Scientist: The target is an ASCH domain-containing protein from Negativicutes.

Target sequence: MKAITILEPWASLIACGAKQIETRNWSTKYRGRIAIHAGKETKRAFYSLPIITALGVSCVSEHWLNIRLGSVIAITNLVDCLQVRGTSSLKICNEQRVAAILENNMRVMGNELEFGDYTHGRYAWILANVRRIEPVPAKGRQRLWEWEAPSGDHC

Starting minibinder: NKGLSKEEREKQKMSEKYGELVLLLYKVLVALRKFLSKQLENDPEAEREYDELLKMGRELAKNGPTEEDVDEYQDKLNEFFKKYLPR

Co-folded model of the target and the binder:
């Protein structure tokens, strides 16, 4: 199964469903199942209110909080990979809002903008149908890499 | 420091990372107070447990937690959530 290494808290935000788009400076033609690997390295975490709130909602709705560095923590589907055109200010319901515009004119707004880097020319990896798994320790690699899932189907 | 072996330096680096994770978990617990306010007002045991978990988080974040310390803190948080958050 293909896997991608993502630093915390972004990997856990995907695992709980609060983050559905991963941003990268590279693209892929791969589509299908992808394992979310929480990397051992952390960025000095930016603990903004949207991040804290999203994790808090997971605690309330699922009674679950389980961060494991260096582990595969979720399986999802990579459904699209779209180039970021840039950001713009849009009028939505008589309010001005910031949106990132993708190459298919999809708009990305709200917390997703805070959960990624939507600089022009980067790529938005659209994820769907996330499912948390019992964390499986694994050494991460750069870019897309092959992860051998343990016995017992995770799909 | 310069007197540490490679293994000791890696342990210290991992302890700093686990400290950052504890701080994240602690901040989540703080943010949940508004969802727990009625429960905490009406149940002194819930309030005591909440306050103990806040203290534990602060102490662990300062004192270089191990992976086991983080796992234990998460387990205690999840037990608390199952007990006092509505389903």
């Amino acid at each position: 199964m293909k896997a991608i290494t993502i630093l915390e808290p972004w990997a856990s935000l995907i695992a709980c469903g609060a983050k559905q788009i991963e941003t990268r400076n590279w693209s892929t033609k791969y589509r299908g199942r992808i394992a979310i690997h929480a990397g051992k390295e952390t960025k000095r975490a930016f603990y903004s209110l949207p991040i804290i709130t999203a994790l808090g909602v997971s605690c309330v709705s699922e009674h679950w909080l389980n961060i494991r560095l260096g582990s595969v923590i979720a399986i999802t589907n990579l459904v699209d990979c779209l180039q970021v055109r840039g950001t713009s200010s849009l009028k939505i319901c008589n309010e001005q809002r910031v949106a990132a515009i993708l190459e298919n004119n999809m708009r990305v707004m709200g917390n997703e903008l805070e959960f990624g880097d939507y600089t022009h020319g980067r790529y938005a990896w659209i994820l769907a149908n996330v499912r948390r798994i019992e964390p499986v320790p694994a050494k991460g690699r750069q870019r897309l890499w092959e992860w051998e899932a343990p016995s017992g189907d995770h799909c | 420091n310069k007197g540490l072996s490679k293994e000791e330096r890696e342990k210290q680096k991992m302890s700093e990372k686990y400290g950052e994770l504890v701080l994240l978990l602690y901040k989540v617990l703080v943010a949940l107070r508004k969802f727990l306010s009625k429960q905490l007002e009406n149940d002194p045991e819930a309030e005591r447990e909440y306050d103990e978990l806040l203290k534990m988080g602060r102490e662990l974040a300062k004192n270089g937690p191990t992976e086991e310390d983080v796992d234990e803190y998460q387990d205690k948080l999840n037990e608390f959530f199952k007990k006092y958050l509505p389903r």

Colleague: All structures and outcomes here are computational predictions, with none measured in an experiment.

Scientist: What happens with the binder mutations L21A, K82Q and P86R?

Colleague: Leu21, on helix 1, rests against target Ile67 and Leu69. Lys82 on helix 3 grazes target His63, to which loop residue Pro86 makes a backbone hydrogen bond. The calculation strongly disfavors this mutant and finds no reliable pose. Alanine may leave a hydrophobic gap, but the mutations can't be judged separately.

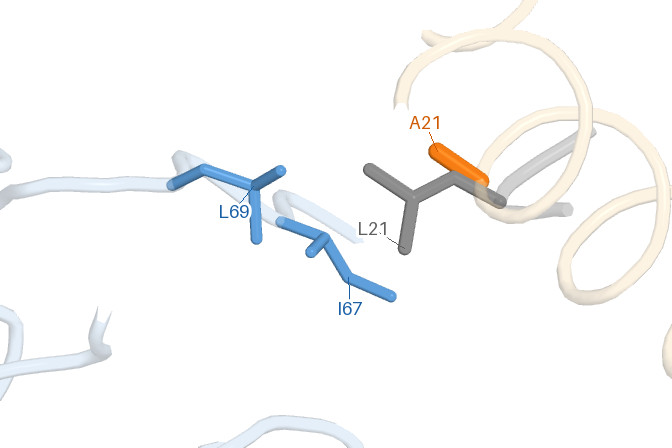
L21A overlaid on the parent's pose near target Ile67 and Leu69, with the old side chain gray, the new one orange and target residues blue. Dashes in these pictures mark polar contacts in a single prediction; the text follows the consensus of the predictions, so the two can differ.

Scientist: And Q74E, N78V and K82I, all on helix 3?

Colleague: Gln74 hydrogen-bonds to the target backbone at Asn66 and Ile67. Asn78 does so at Leu65 and touches Trp64, while Lys82 skims His63. This combination is heavily disfavored too, with no dependable placement. Neither glutamate nor valine has a side-chain NH to offer the backbone, which may be why.

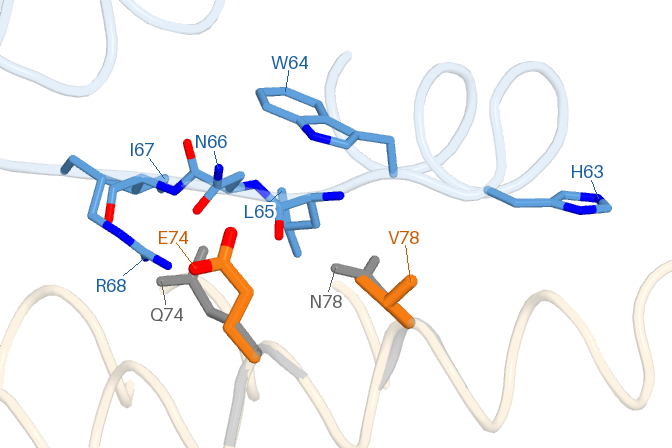
Q74E and N78V overlaid on the parent's pose along target His63 to Arg68.

Scientist: What about L24E alone?

Colleague: Leu24 sits on helix 1 against target Tyr47 and Leu55. Glutamate there is sharply disfavored by the calculation, and the pose becomes uncertain. Burying a charge among hydrophobic side chains is probably too costly.

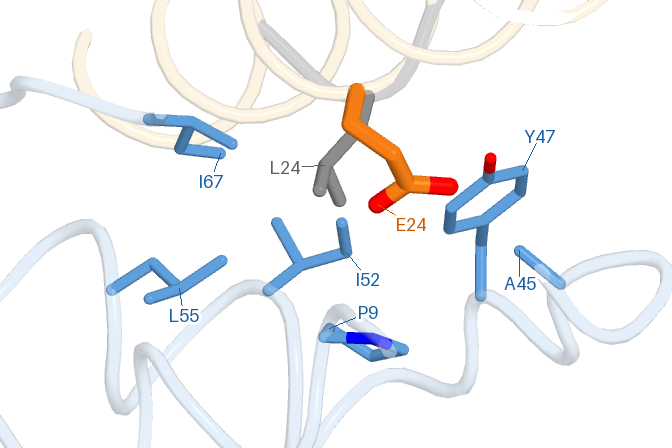
L24E overlaid on the parent's pose near target Tyr47, Ile52 and Leu55.

Scientist: How do K17Q, V28I and L32M fare?

Colleague: All lie on helix 1. Lys17 hydrogen-bonds to the backbone of target Lys40, Val28 meets target Ile52 and Leu55, and Leu32 covers target Gly56. The calculation favors this mutant, so it becomes the parent sequence. Gln17 touches target Glu41 and bonds to the Thr42 backbone, Ile28 keeps valine's partners, and Met32 extends to target Val57. Fuller hydrophobic coverage may help, though the credit can't be divided.

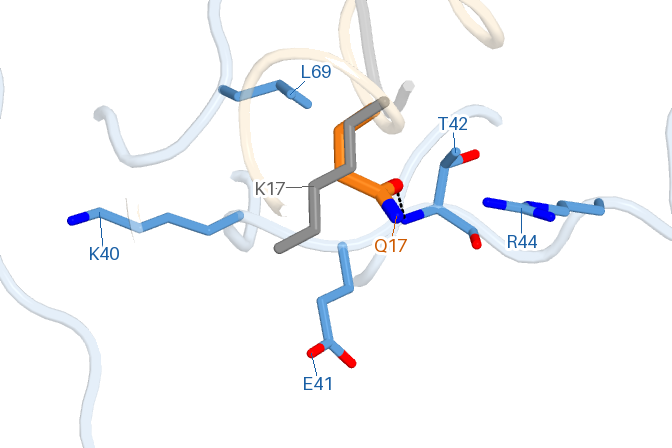
K17Q beside target Lys40, Glu41 and Thr42.

Scientist: From that parent, what does Q74L do?

Colleague: Gln74 still lies along target Asn66 and Ile67, hydrogen-bonding to their backbone. Leucine is strongly disfavored, leaving no trustworthy pose. It has similar bulk but no amide, which suggests that those bonds matter.

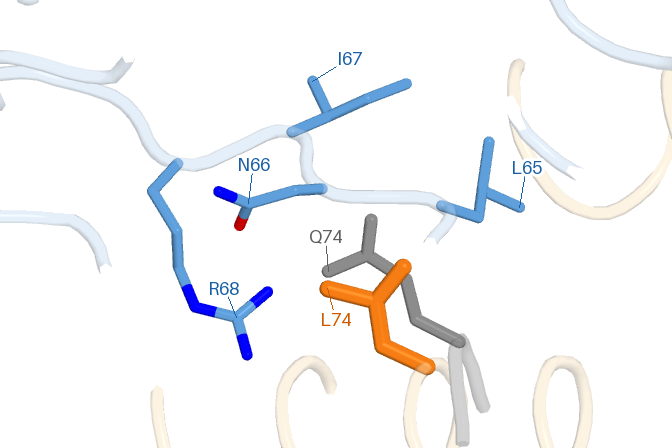
Q74L beside target Leu65, Asn66, Ile67 and Arg68.

Scientist: Suppose Q74N comes with M32S and N78L?

Colleague: Besides Gln74, that replaces Met32, over target Gly56 and Val57, and Asn78, which touches target Trp64 and bonds to the Leu65 backbone. The calculation comes down heavily against it, and the binder has no clear position. Asn74 keeps an amide but may fall short, while Leu78 loses its amide and Ser32 offers little surface. Any of these could be responsible.

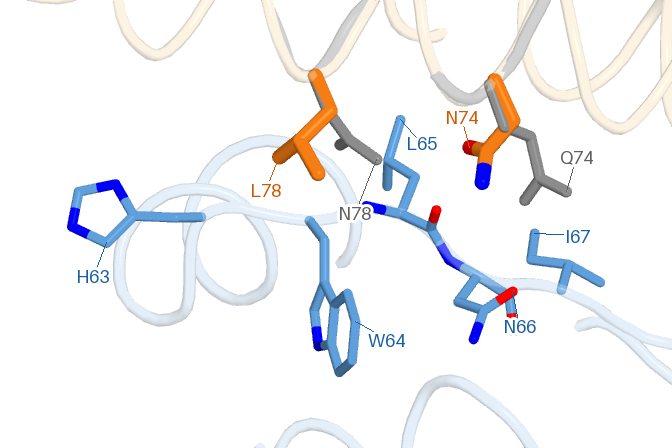
Q74N and N78L overlaid on the parent's pose along target His63 to Ile67.

Scientist: What comes of I28Q?

Colleague: Ile28 nestles against Ile52 and Leu55 on a target helix. The mutation is strongly disfavored, and no convincing complex emerges. An amide would probably give up water there without finding a hydrogen-bond partner.

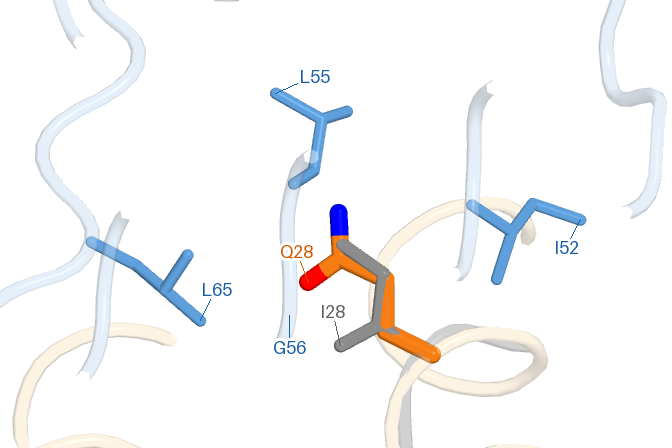
I28Q overlaid on the parent's pose near target Ile52, Leu55, Gly56 and Leu65.

Scientist: And M14Q, Y18F and A31V on helix 1?

Colleague: Met14 contacts target Lys40, Tyr18 contacts target Leu69, and Ala31 just brushes target Leu49 and Ile52. The calculation is about indifferent, so the parent sequence stays. Val31 meets target Ile52 and Thr53, but Gln14 disengages and Phe18 only skims Leu69. Binder Leu25 gains target Leu65, while binder Gln17 and Glu20 lose their polar links. Gains and losses may cancel.

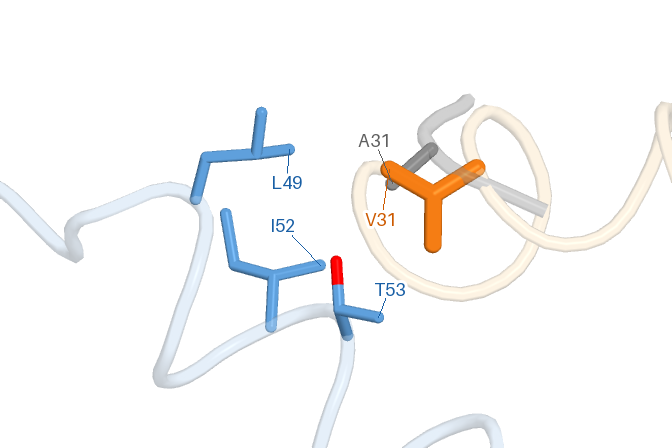
A31V beside target Leu49, Ile52 and Thr53.

Scientist: What about L23Q?

Colleague: Leu23, on helix 1, has no persistent contact with the target. Glutamine is disfavored by the calculation, though less severely than I28Q. It makes no lasting contact either, and binder Glu20 loses its backbone hydrogen bond to target Tyr47. The effect may be indirect, as the contacts at position 23 don't explain it.

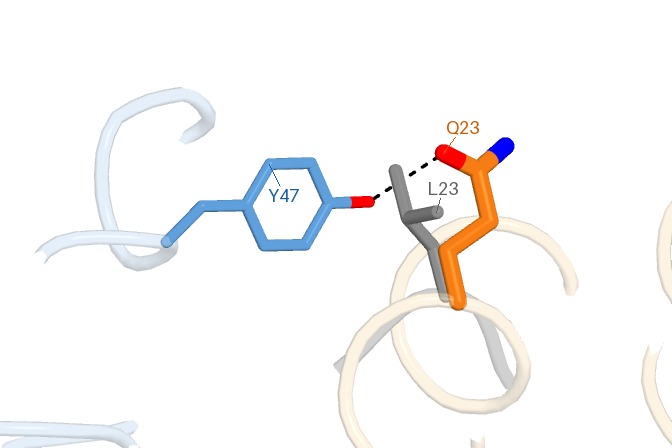
L23Q near target Tyr47.

Scientist: How about Y18H, F35W and R87Y together?

Colleague: On helix 1, Tyr18 leans on target Leu69 and Phe35 on target Val57, while the terminal Arg87 has no regular partner. This mutant is heavily disfavored, with no reliable docking. Tryptophan might crowd Val57, or histidine suit Leu69 poorly, but neither is tested alone.

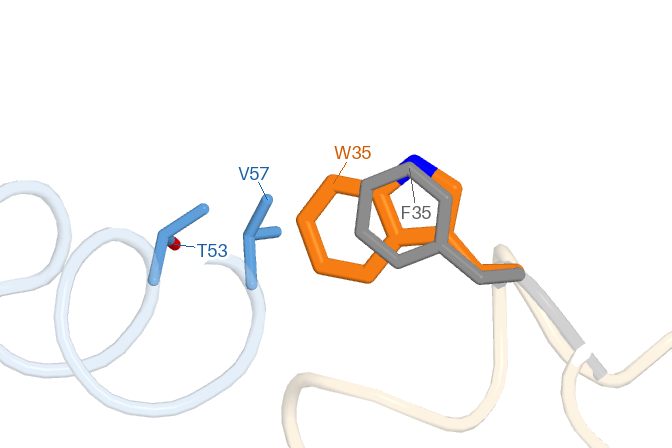
F35W overlaid on the parent's pose near target Thr53 and Val57.

Scientist: What if L21A is combined with K82E and L85V?

Colleague: Leu21 touches target Ile67 and Leu69, Lys82 has no stable contact now, and loop residue Leu85 touches target Val60. The calculation strongly disfavors the set and cannot place it with confidence. Both mutants carrying L21A fare badly, which points toward Leu21, but both also alter Lys82 and the tail.

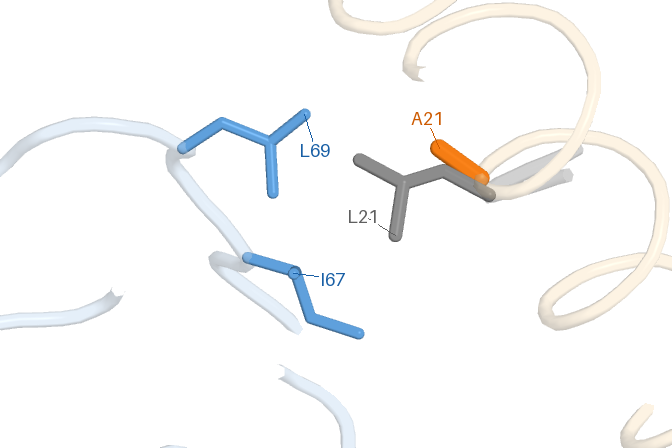
L21A overlaid on the parent's pose beside target Ile67 and Leu69.

Scientist: What does the charge reversal E20R do?

Colleague: Glu20, on helix 1, forms a salt bridge with target Arg44 and a backbone hydrogen bond to target Tyr47. The mutant is neither favored nor disfavored to any real degree, and the parent sequence is kept. Arg20 bonds to the target's Thr42 backbone and lies against its Phe46. Binder Leu24 trades Tyr47 for Phe46, Gln17 gains a bond to Thr42, and Met32 reaches target Val60. These contacts seem to offset the lost salt bridge.

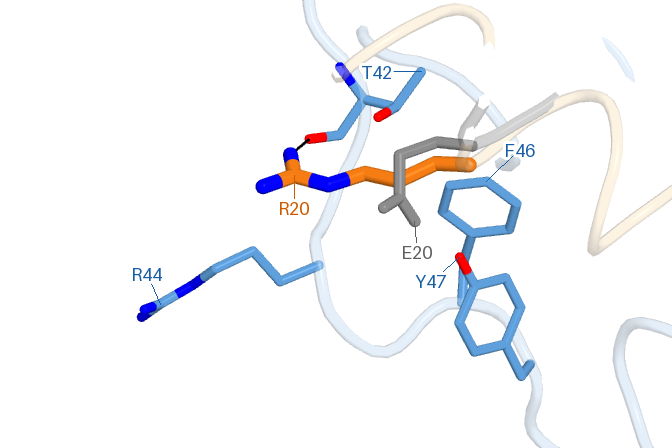
E20R among target Thr42, Arg44, Phe46 and Tyr47.

Scientist: And K13F?

Colleague: Lys13, early in helix 1, holds no steady contact with the target. Phenylalanine is favored by the calculation and joins the parent sequence. Its ring lies against target Lys40 and Glu41, while binder Glu20 and Leu24 shift from target Tyr47 to Phe46. Charged residues have hydrocarbon stems, and covering them plausibly extends the interface.

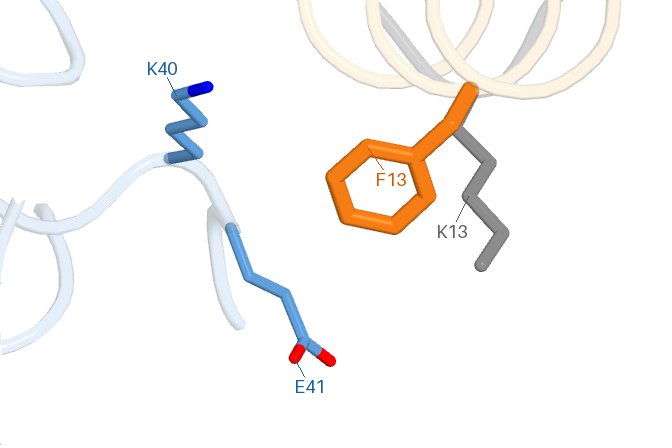
K13F beside target Lys40 and Glu41.

Scientist: What follows from L24A?

Colleague: Leu24 now sits against target Phe46 and Leu55. The calculation strongly disfavors alanine, giving no credible pose. Together with L24E, this suggests that the position needs both nonpolar character and enough bulk to fill the space.

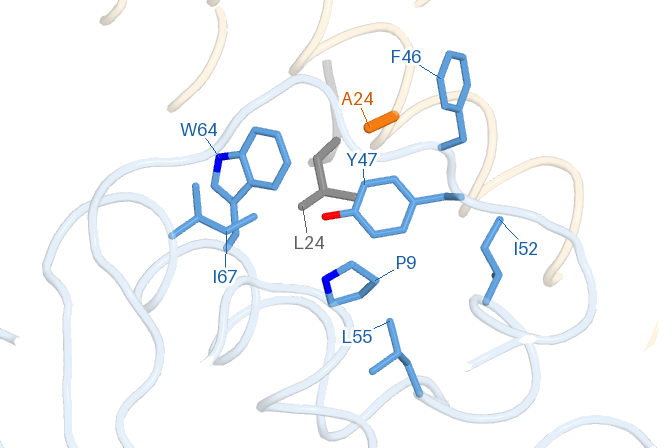
L24A among target Phe46, Tyr47, Ile52 and Leu55.

Scientist: How does L77Q come out?

Colleague: Leu77, on helix 3, presses against target Leu65. Its replacement is heavily disfavored, and the arrangement of the complex is left in doubt. Glutamine probably spoils a leucine-to-leucine contact, and might also loosen the binder's own helix packing.

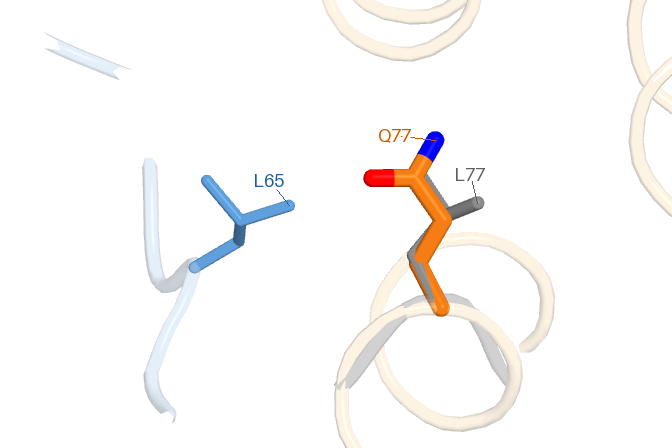
L77Q overlaid on the parent's pose near target Leu65.

Scientist: What about K27L?

Colleague: Lys27 lies on helix 1 against target Ile52. The calculation strongly favors leucine, which is carried into the parent sequence. Leu27 contacts both Tyr47 and Ile52 of the target. Binder Glu20 regains its backbone bond to Tyr47 and engages target Lys43 and the Arg44 backbone, while the binder's contacts with Phe46, and that of its Leu85 with Val60, drop away. Leucine likely completes the hydrophobic patch without bringing a charge to its edge.

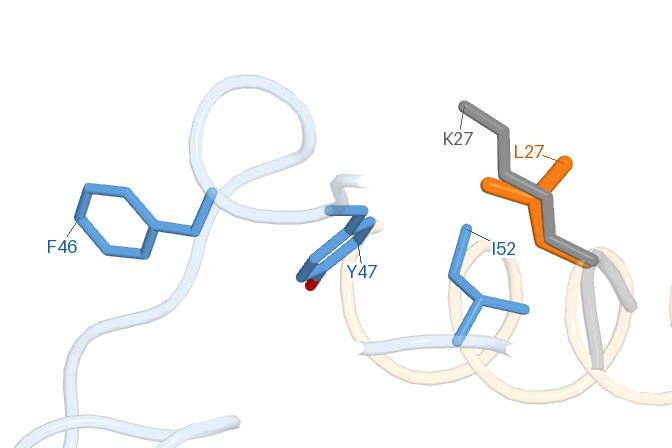
K27L beside target Phe46, Tyr47 and Ile52.

Scientist: And Q17D, L21M and I28V?

Colleague: Gln17 touches target Glu41 and bonds to the Thr42 backbone. Leu21 meets target Ile67 and Leu69, and Ile28 meets target Ile52, Leu55 and Leu65. The mutant is strongly disfavored, with no settled pose. Aspartate may repel Glu41, and methionine may fit less snugly. Valine is accommodated at position 28 in the starting design, so it seems less likely to be the sole cause.

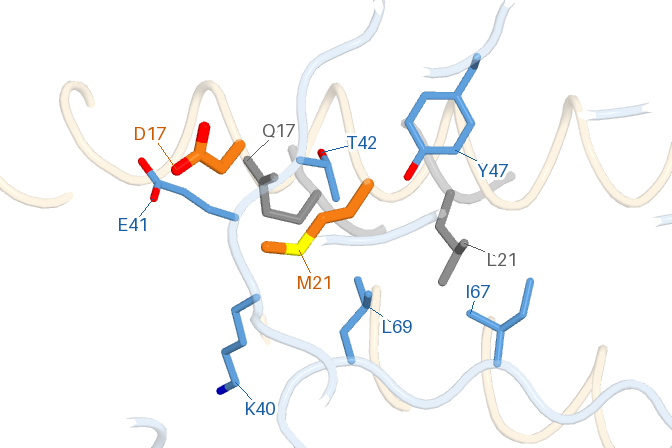
L21M and Q17D near target Glu41, Thr42, Ile67 and Leu69.

Scientist: Which design is best overall?

Colleague: The one carrying K13F, K17Q, K27L, V28I and L32M. The calculation strongly favors it over the start and predicts its interface with confidence.

Final sequence: NKGLSKEEREKQFMSEQYGELVLLLYLILVAMRKFLSKQLENDPEAEREYDELLKMGRELAKNGPTEEDVDEYQDKLNEFFKKYLPR

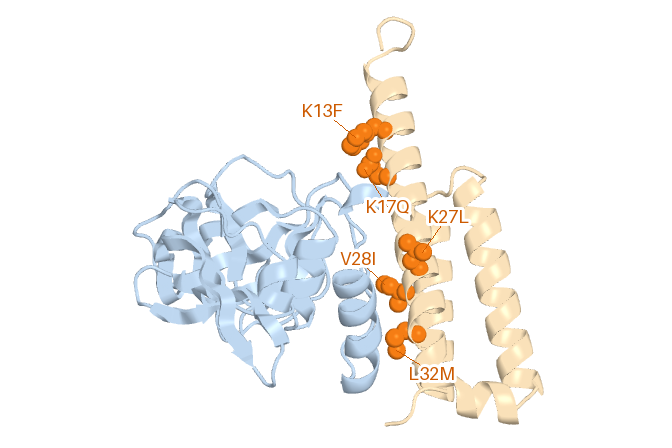
The final complex, with the target pale blue, the binder pale orange and side chains that differ from the start as orange spheres.

Scientist: So what does this target want from a binder?

Colleague: The predictions favor a hydrophobic face on helix 1, with binder Leu24, Leu27 and Ile28 covering target Tyr47, Ile52 and Leu55. Binder Phe13 extends that face over target Lys40 and Glu41. On helix 3, they favor Leu77 against target Leu65, and Gln74 hydrogen-bonding to the target backbone at Ile67.

Binder Leu21 against target Ile67 and Leu69, Met32 over Gly56 and Val57, and the backbone-binding amides of Gln17 and Asn78 also look useful, though they only ever change alongside other mutations. Binder position 20 accepts either glutamate or arginine.

The predictions argue against polar or charged replacements for binder Leu24, Ile28 and Leu77, against glutamine at position 23, against shrinking Leu24, and against giving up the amide of Gln74.